# Refining a minibinder against a Paracholeplasma molybdopterin oxidoreductase

The target was molybdopterin oxidoreductase from Paracholeplasma, possibly a single domain of it.

Target sequence: MTKTMTCIRCPIGCQLMIHDNEITGNRCKRGYEYARQELSCPKRLVTTTTKTTSKLTPRLPVKTDDMIEKKYVFEVIDASRKIIVSPPINVGDVLIENLFGTGVNLISTKKIER

Starting binder sequence: SLAERFINEMLDSLESNFPELEFELEIDEDRNILILVFEYDGKPYVVSLQADDIDFKNLTEEEFDEEFDIELYFMADRVIFILEN

Here is the predicted structure of the unmutated complex.
């Protein structure tokens, strides 16, 4: 199977190609290492928003409190879109616990009082 | 398409504002989700758009004009938040 991706380790943005676990297109070792990471166990720190009942702050910025597997990224965002939270909310409040059985939580990054 | 233009202009603007970072934008058209992907301090971050009601398949010039600056500001603000925390 052939995959292509852009190396995000530096501003050059090399176009990497992965074919049968062989990596090409990298101009430096950082691009090779990036592609190897993406093949093995890609994880992400996800930042998104949730809806609130606040008229002053209708969207609350939220994040995962640890890295979550890349395969869940769009599902995290979709789940965050489906909840509505109500003030008061503090930074670090858990809004969704144990996302998809991973032990990773969705937490608030902003305090809203009303 | 206007969706492609939205994506490309957002990337250009973010790369201009954060020249030390390399960004990738990814879209899930079925979920109507756009994400920004980048690495900072060895950690791989994802930031999604603030809005969940931008219809990229049917994006109009009016929607582009209304949403682009709002979402660009939001993305930049979230990138700054990540860089500072």
């Amino acid at each position: 199977m052939t995959k292509t991706m852009t190396c995000i380790r530096c501003p050059i943005g090399c176009q990497l190609m992965i074919h049968d676990n062989e990596i090409t297109g990298n101009r430096c070792k950082r691009g090779y290492e990036y592609a190897r990471q993406e093949l093995s166990c890609p994880k992400r720190l996800v930042t998104t928003t949730t809806k609130t009942t606040s008229k002053l702050t209708p969207r609350l910025p939220v994040k995962t409190d640890d890295m979550i597997e890349k395969k869940y990224v769009f599902e995290v965002i979709d789940a965050s879109r489906k909840i509505i939270v109500s003030p008061p909310i503090n930074v670090g409040d858990v809004l969704i616990e144990n996302l998809f059985g991973t032990g990773v939580n969705l937490i608030s990054t902003k305090k809203i009082e009303r | 398409s206007l969706a492609e233009r939205f994506i490309n202009e957002m990337l250009d603007s973010l790369e201009s504002n954060f020249p030390e970072l390399e960004f990738e934008l990814e879209i899930d058209e079925d979920r109507n989700i756009l994400i920004l992907v980048f690495e900072y301090d060895g950690k791989p971050y994802v930031v999604s758009l603030q809005a969940d009601d931008i219809d990229f398949k049917n994006l109009t010039e009016e929607e582009f004009d209304e949403e682009f600056d709002i979402e660009l500001y939001f993305m930049a603000d979230r990138v700054i938040f990540i860089l500072e925390n």

All structures here were predicted, and every binding outcome was computed from them rather than measured.

## 1. Binder positions 22 and 33

The binder bearing glutamine in place of both Glu22 and Ile33 was predicted to underperform the starting design. At loop position 22, glutamine stayed against the target's Ile8, Pro11 and Gly13 and added Cys10. On the binder's second strand, Ile33 had rested on a target helix, at Phe74, Ile77 and Arg81. Gln33 gave up Arg81 but hydrogen-bonded to the target's Asp78 and Phe74 backbone. Those bonds may not have repaid the cost of putting an amide on a greasy patch, though the substitutions were not tested separately. Neither was kept.

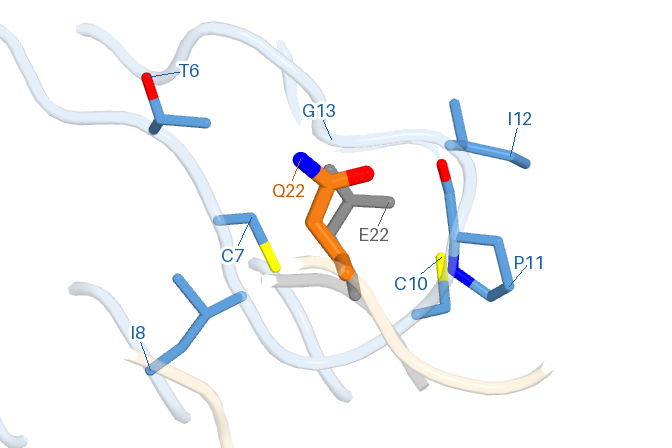
Glutamine (orange) in place of the binder's Glu22 (gray), with target residues in blue, including Ile8, Cys10, Pro11 and Gly13. Here and below, any dashes link polar atoms that lie close in one sampled model; the description keeps to bonds found in a majority of the models.

## 2. Binder positions 39 and 46

It seemed from the predictions that the variant with glutamine in place of Glu39 and leucine in place of Val46 bound less strongly than the starting design. Glu39, on the second strand, had touched the target's Ile8 and formed a salt bridge with its Arg9; neutral glutamine made no lasting contact. On the third strand, Leu46 preserved the backbone hydrogen bonds to the target's Leu45 and Thr47 but lost touch with the target's Val46. Either loss could have mattered, and both substitutions were dropped.

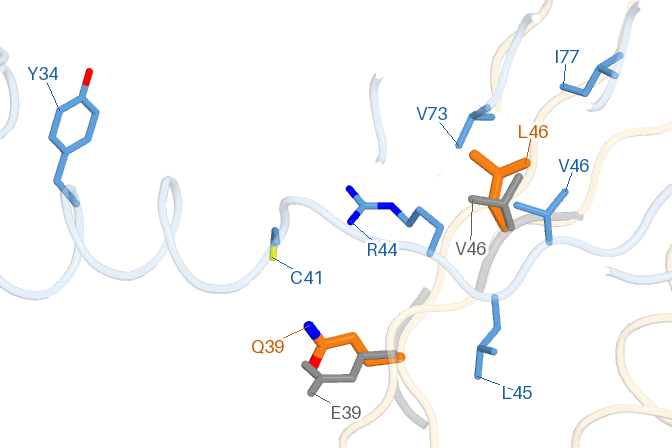
Leucine in place of the binder's Val46 and glutamine in place of its Glu39, with target residues including Arg44, Leu45, Val46 and Val73.

## 3. Binder positions 22 and 78

There was reason to expect that aspartate in place of Glu22 and isoleucine in place of Arg78 made binding stronger than in the starting design. Asp22 let go of the target's Ile8, Pro11 and Gly13, so those contacts appeared dispensable. On the binder's second helix, Arg78 had lain against the target's Thr47 and Pro61, while Ile78 touched Thr47. A compact hydrophobic residue plausibly suited this uncharged surface better, although the gain belonged to the pair. This candidate became the best design so far.

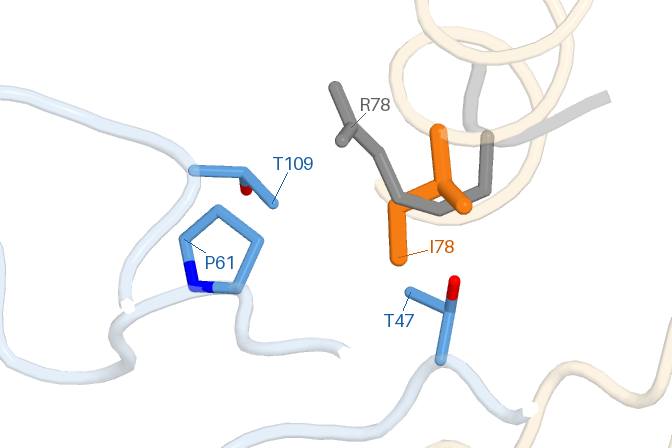
Isoleucine in place of the binder's Arg78, with target Thr47, Pro61 and Thr109.

## 4. Binder positions 50 and 81

With proline in place of Gln50 and tyrosine in place of Phe81, the binder was predicted to fall short of the best design so far. Loop residue 50 still touched the target's Arg81 but lost a backbone hydrogen bond to its Arg59, perhaps because proline constrains the chain. On the second helix, Tyr81 met the target's Thr109 as phenylalanine had, now with a hydroxyl to accommodate. The candidate was set aside despite a new salt bridge between binder Asp52 and target Arg81.

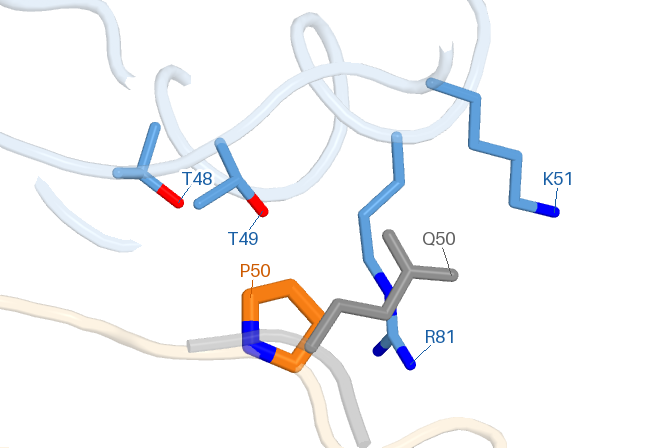
Proline in place of the binder's Gln50, with target Thr48, Thr49, Lys51 and Arg81.

## 5. Binder positions 71 and 81

The variant with aspartate in place of Glu71 and glutamine in place of Phe81 appeared, by computation, to bind far less strongly than the best design so far. Both positions lay on the second helix. Asp71 retained the salt bridge to the target's Arg59, whereas Gln81 only grazed the Thr109 that the aromatic ring had covered. Losing that nonpolar contact was a plausible cause, but the shorter acid could also have contributed. Neither substitution was retained.

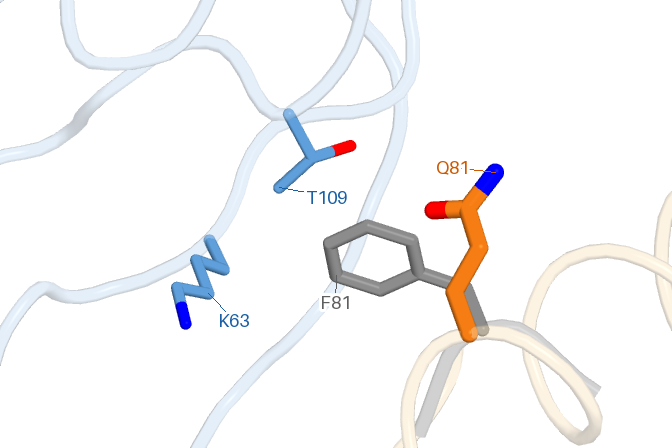
Glutamine in place of the binder's Phe81, with target Lys63 and Thr109.

## 6. Binder positions 41 and 45

Lysine in place of Asp41 and asparagine in place of Tyr45 were expected to strengthen binding over the best design so far. Loop residue 41 had no persistent target contact with either charge, and Asn45, on the third strand, touched the target's Leu45 just as tyrosine had. These contacts did not explain the gain, but the surroundings shifted. Binder Lys43 reached target Met67 as binder Pro44 left it, binder Gln50 hydrogen-bonded to target Arg81 as binder Arg31 stopped doing so, and binder Phe74 met target Pro61. Both substitutions were carried forward.

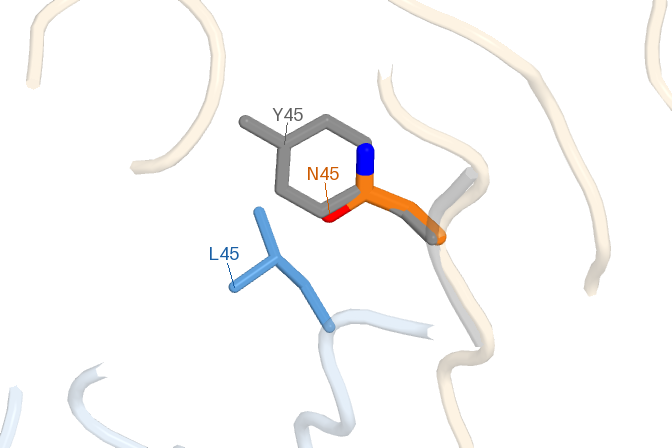
Asparagine in place of the binder's Tyr45 beside target Leu45, with the earlier binder overlaid on the new pose.

## 7. Binder positions 22 and 74

The binder bearing methionine in place of Asp22 and tyrosine in place of Phe74 was predicted to perform far below the best design so far. Met22 restored contact with the target around Ile8 and Pro11. On the binder's second helix, however, Phe74 had spanned the target's Thr49, Arg59 and Pro61, and tyrosine held only Arg59. Its hydroxyl may have been hard to fit against this strand surface. The pair was discarded.

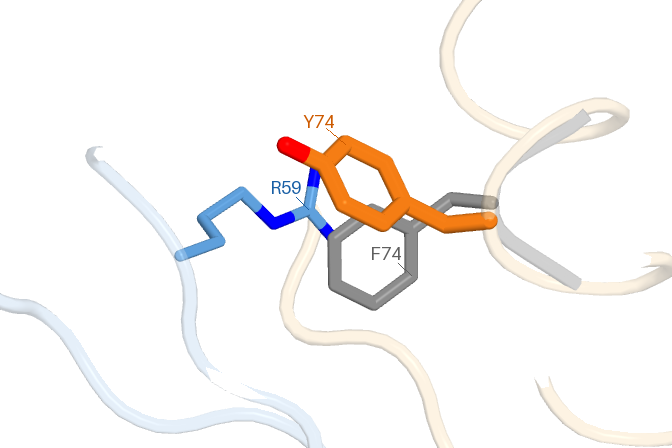
Tyrosine in place of the binder's Phe74 beside target Arg59, with the earlier binder overlaid on the new pose.

## 8. Binder positions 44 and 74

In the models, the variant with arginine in place of Pro44 and tyrosine in place of Phe74 seemed to bind much less strongly than the best design so far. Pro44, on the third strand, had touched the target's Arg44 and paired its backbone with the target's Leu45; arginine lost both and merely brushed the target's Met67. Tyr74 hydrogen-bonded to the backbone of target Arg59 but again left Thr49 and Pro61. Its recurrence in a large decline cast suspicion on the tyrosine. Neither substitution was kept.

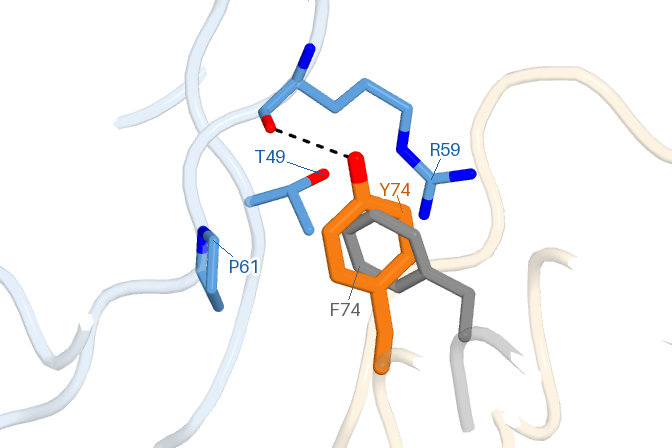
Tyrosine in place of the binder's Phe74, with target Thr49, Arg59 and Pro61.

## 9. Binder positions 33 and 48

There were grounds to expect stronger binding than in the best design so far from leucine in place of Ile33 and alanine in place of Ser48. By now Ile33 only skimmed the target's Phe74 and Ile77, whereas leucine, which branches farther from the backbone, settled against both. On the third strand, Ala48 kept serine's backbone hydrogen bonds to the target's Thr47 and Thr48 and its contact with Ile77. Together they probably made a better nonpolar match for the target helix, and both were adopted.

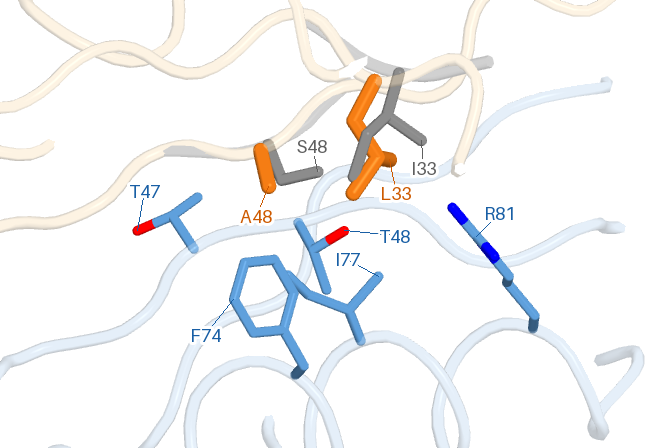
Alanine in place of the binder's Ser48 and leucine in place of its Ile33, with target Thr47, Thr48, Phe74, Ile77 and Arg81.

## 10. Binder positions 45 and 48

The binder with isoleucine in place of Asn45 and glutamate in place of Ala48 was predicted to underperform the best design so far by a wide margin. It took a different pose, in which Ile45 lost the target's Leu45 and Glu48 abandoned the strand pairing, only grazing the target's Cys28. A long, charged side chain may not have fitted where alanine had met target Ile77, though the rearrangement made blame uncertain. The candidate was dropped.

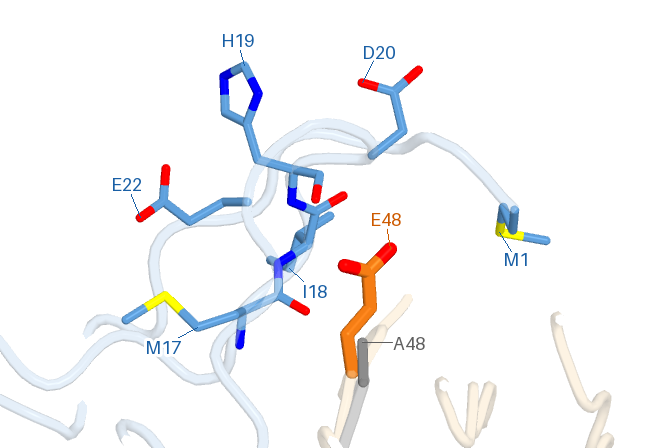
Glutamate in place of the binder's Ala48, with target residues including Met17, Ile18, His19 and Asp20, and the earlier binder overlaid on the new pose.

## 11. Binder positions 51 and 70

The variant with serine in place of Ala51 and tyrosine in place of Ile70 seemed, as modelled, to bind about as strongly as the best design so far. Loop residue 51 went from no regular contact to a glancing one with the target's Arg59. On the second helix, Tyr70 leaned on that arginine, which isoleucine had hardly reached. Meanwhile binder Ile35 lost target Phe74. The extra contact brought no net benefit, and neither substitution was carried forward.

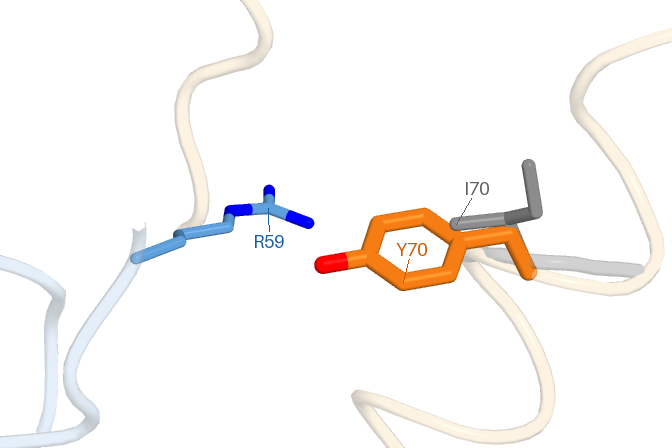
Tyrosine in place of the binder's Ile70, with target Arg59.

## 12. Binder positions 33 and 44

Methionine in place of Leu33 and arginine in place of Pro44 were expected to leave binding neither stronger nor weaker than in the best design so far. Met33 kept the target's Ile77 but not its Phe74. The binder's Arg44 lost target Met67 and sat near the like charge of target Arg44, yet this time preserved the backbone bond to target Leu45. That tolerance pointed further toward Tyr74 as the liability in candidate 8, although the background had since changed. The best design so far stood.

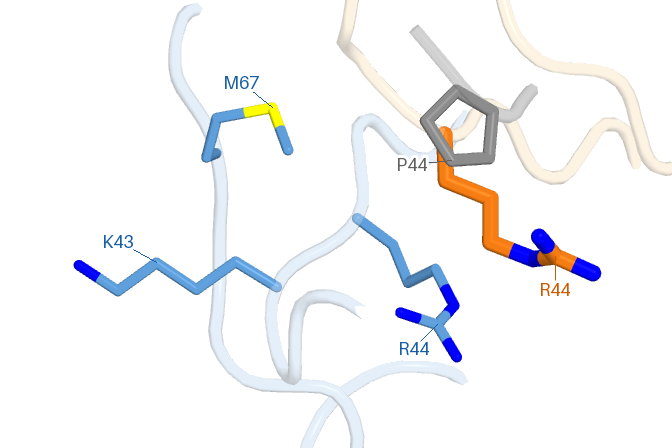
Arginine in place of the binder's Pro44, with target Lys43, Arg44 and Met67.

## 13. Binder positions 33 and 71

The binder bearing phenylalanine in place of Leu33 and aspartate in place of Glu71 was predicted to fare far worse than the best design so far. Phe33 kept the target's Ile77 but exchanged its Phe74 for Arg81. Losing Phe74 seemed an insufficient explanation, since Met33 had done so too; the rigid ring may have fitted poorly. Asp71 again kept the salt bridge to target Arg59 and again accompanied a steep decline, so it remained suspect for reasons the contacts did not reveal. Both were discarded.

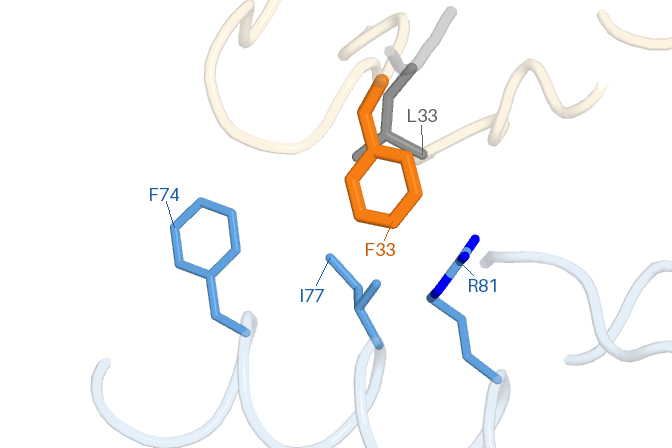
Phenylalanine in place of the binder's Leu33, with target Phe74, Ile77 and Arg81.

## 14. Binder positions 45 and 46

The variant with glutamine in place of Asn45 and methionine in place of Val46 appeared in the predictions to bind about as strongly as the best design so far. Gln45 still touched the target's Leu45. Met46 traded the target's Arg44 for its Val73 while maintaining the backbone bonds to Leu45 and Thr47. This stretch seemed to allow some side-chain variation with the strand pairing intact, but neither substitution was adopted.

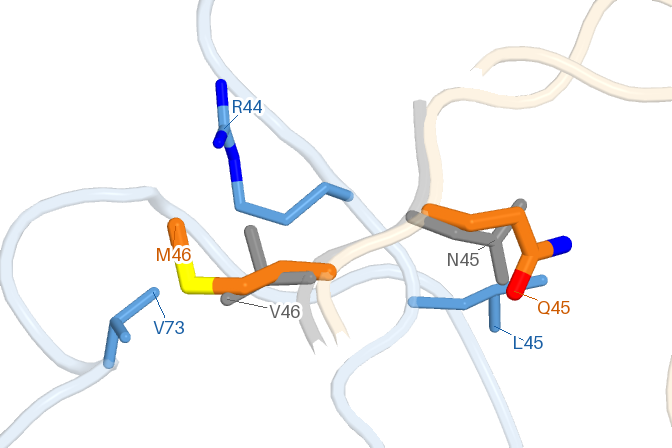
Methionine in place of the binder's Val46 and glutamine in place of its Asn45, with target Arg44, Leu45 and Val73.

## 15. Binder positions 51 and 74

There was reason to expect that phenylalanine in place of Ala51 and lysine in place of Phe74 made binding far weaker than in the best design so far. Phe51, like alanine, found no stable partner. Lys74 lost all the ring's contacts with the target's Thr49, Arg59 and Pro61. Lysine offers no flat nonpolar face and would bring a positive charge toward Arg59, making it the likelier cause. The candidate was set aside.

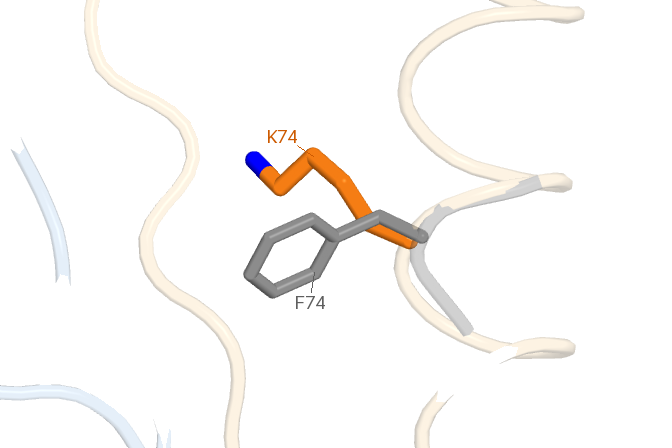
Lysine in place of the binder's Phe74, with the earlier binder overlaid on the new pose and no target residue near enough to be drawn.

## 16. Binder positions 33 and 48

With glutamine in place of Leu33 and serine in place of Ala48, the binder was predicted to underperform the best design so far. Ser48 reproduced alanine's contacts, but Gln33 left the target's Phe74 and scarcely reached its Ile77. Binder Ile35 also lost target Phe74. As in candidate 1, an amide seemed a poor partner for this hydrophobic patch, though serine may have shared the cost. Neither was kept.

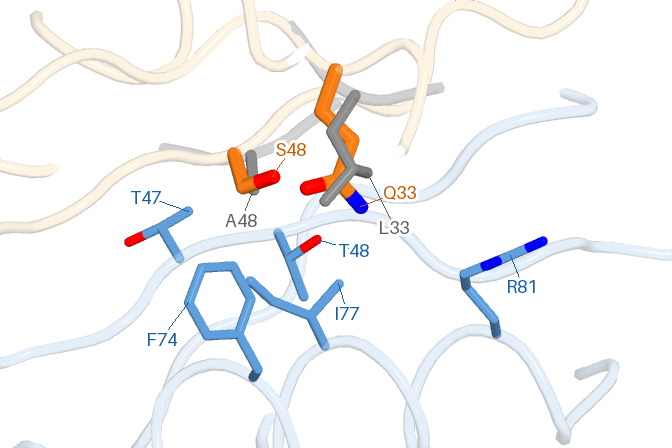
Serine in place of the binder's Ala48 and glutamine in place of its Leu33, with target Thr47, Thr48, Phe74, Ile77 and Arg81.

## What the predictions favored

Candidate 9 was the best overall, with a confidently modelled interface and predicted binding far better than at the start. It carried Asp22, Leu33, Lys41, Asn45, Ala48 and Ile78.

Final binder sequence: SLAERFINEMLDSLESNFPELDFELEIDEDRNLLILVFEYKGKPNVVALQADDIDFKNLTEEEFDEEFDIELYFMADIVIFILEN

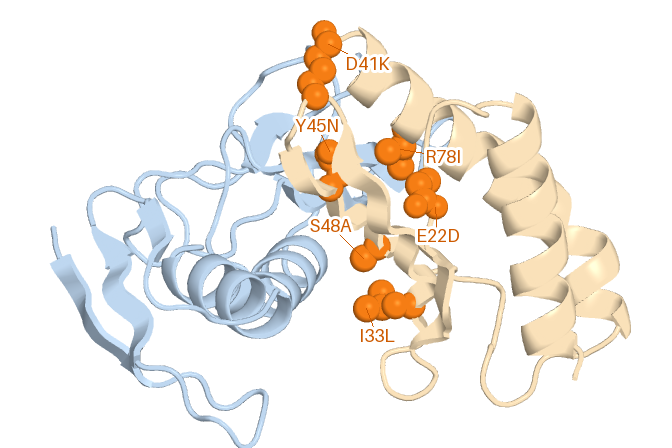
The final complex, with the target in pale blue, the binder in pale orange and side chains that differ from the start as orange spheres.

The predictions favored a binder strand, through positions 44, 46 and 48, whose backbone paired with the target's Leu45 to Thr48. Positions 44 to 46 tolerated some variation, while position 48 did best with a small side chain, alanine. Against the target's helical Phe74 and Ile77, the models preferred a nonbulky aliphatic residue at binder position 33, leucine or methionine, with Ile35 alongside.

On the binder's second helix, they favored hydrophobic side chains: Phe74 over the target's Thr49, Arg59 and Pro61, Ile78 over its Thr47 and Pro61, and Phe81 over its Val91 and Thr109. Binder Glu71 and Gln50 supplied polar links to the target's Arg59 and Arg81.

Remembering that every substitution was tested with a partner, the predictions argued most strongly against replacing binder Phe74, even with tyrosine. They also disfavored a polar group at binder position 81, glutamine or phenylalanine at 33, glutamate at 48, proline at 50 and aspartate at 71.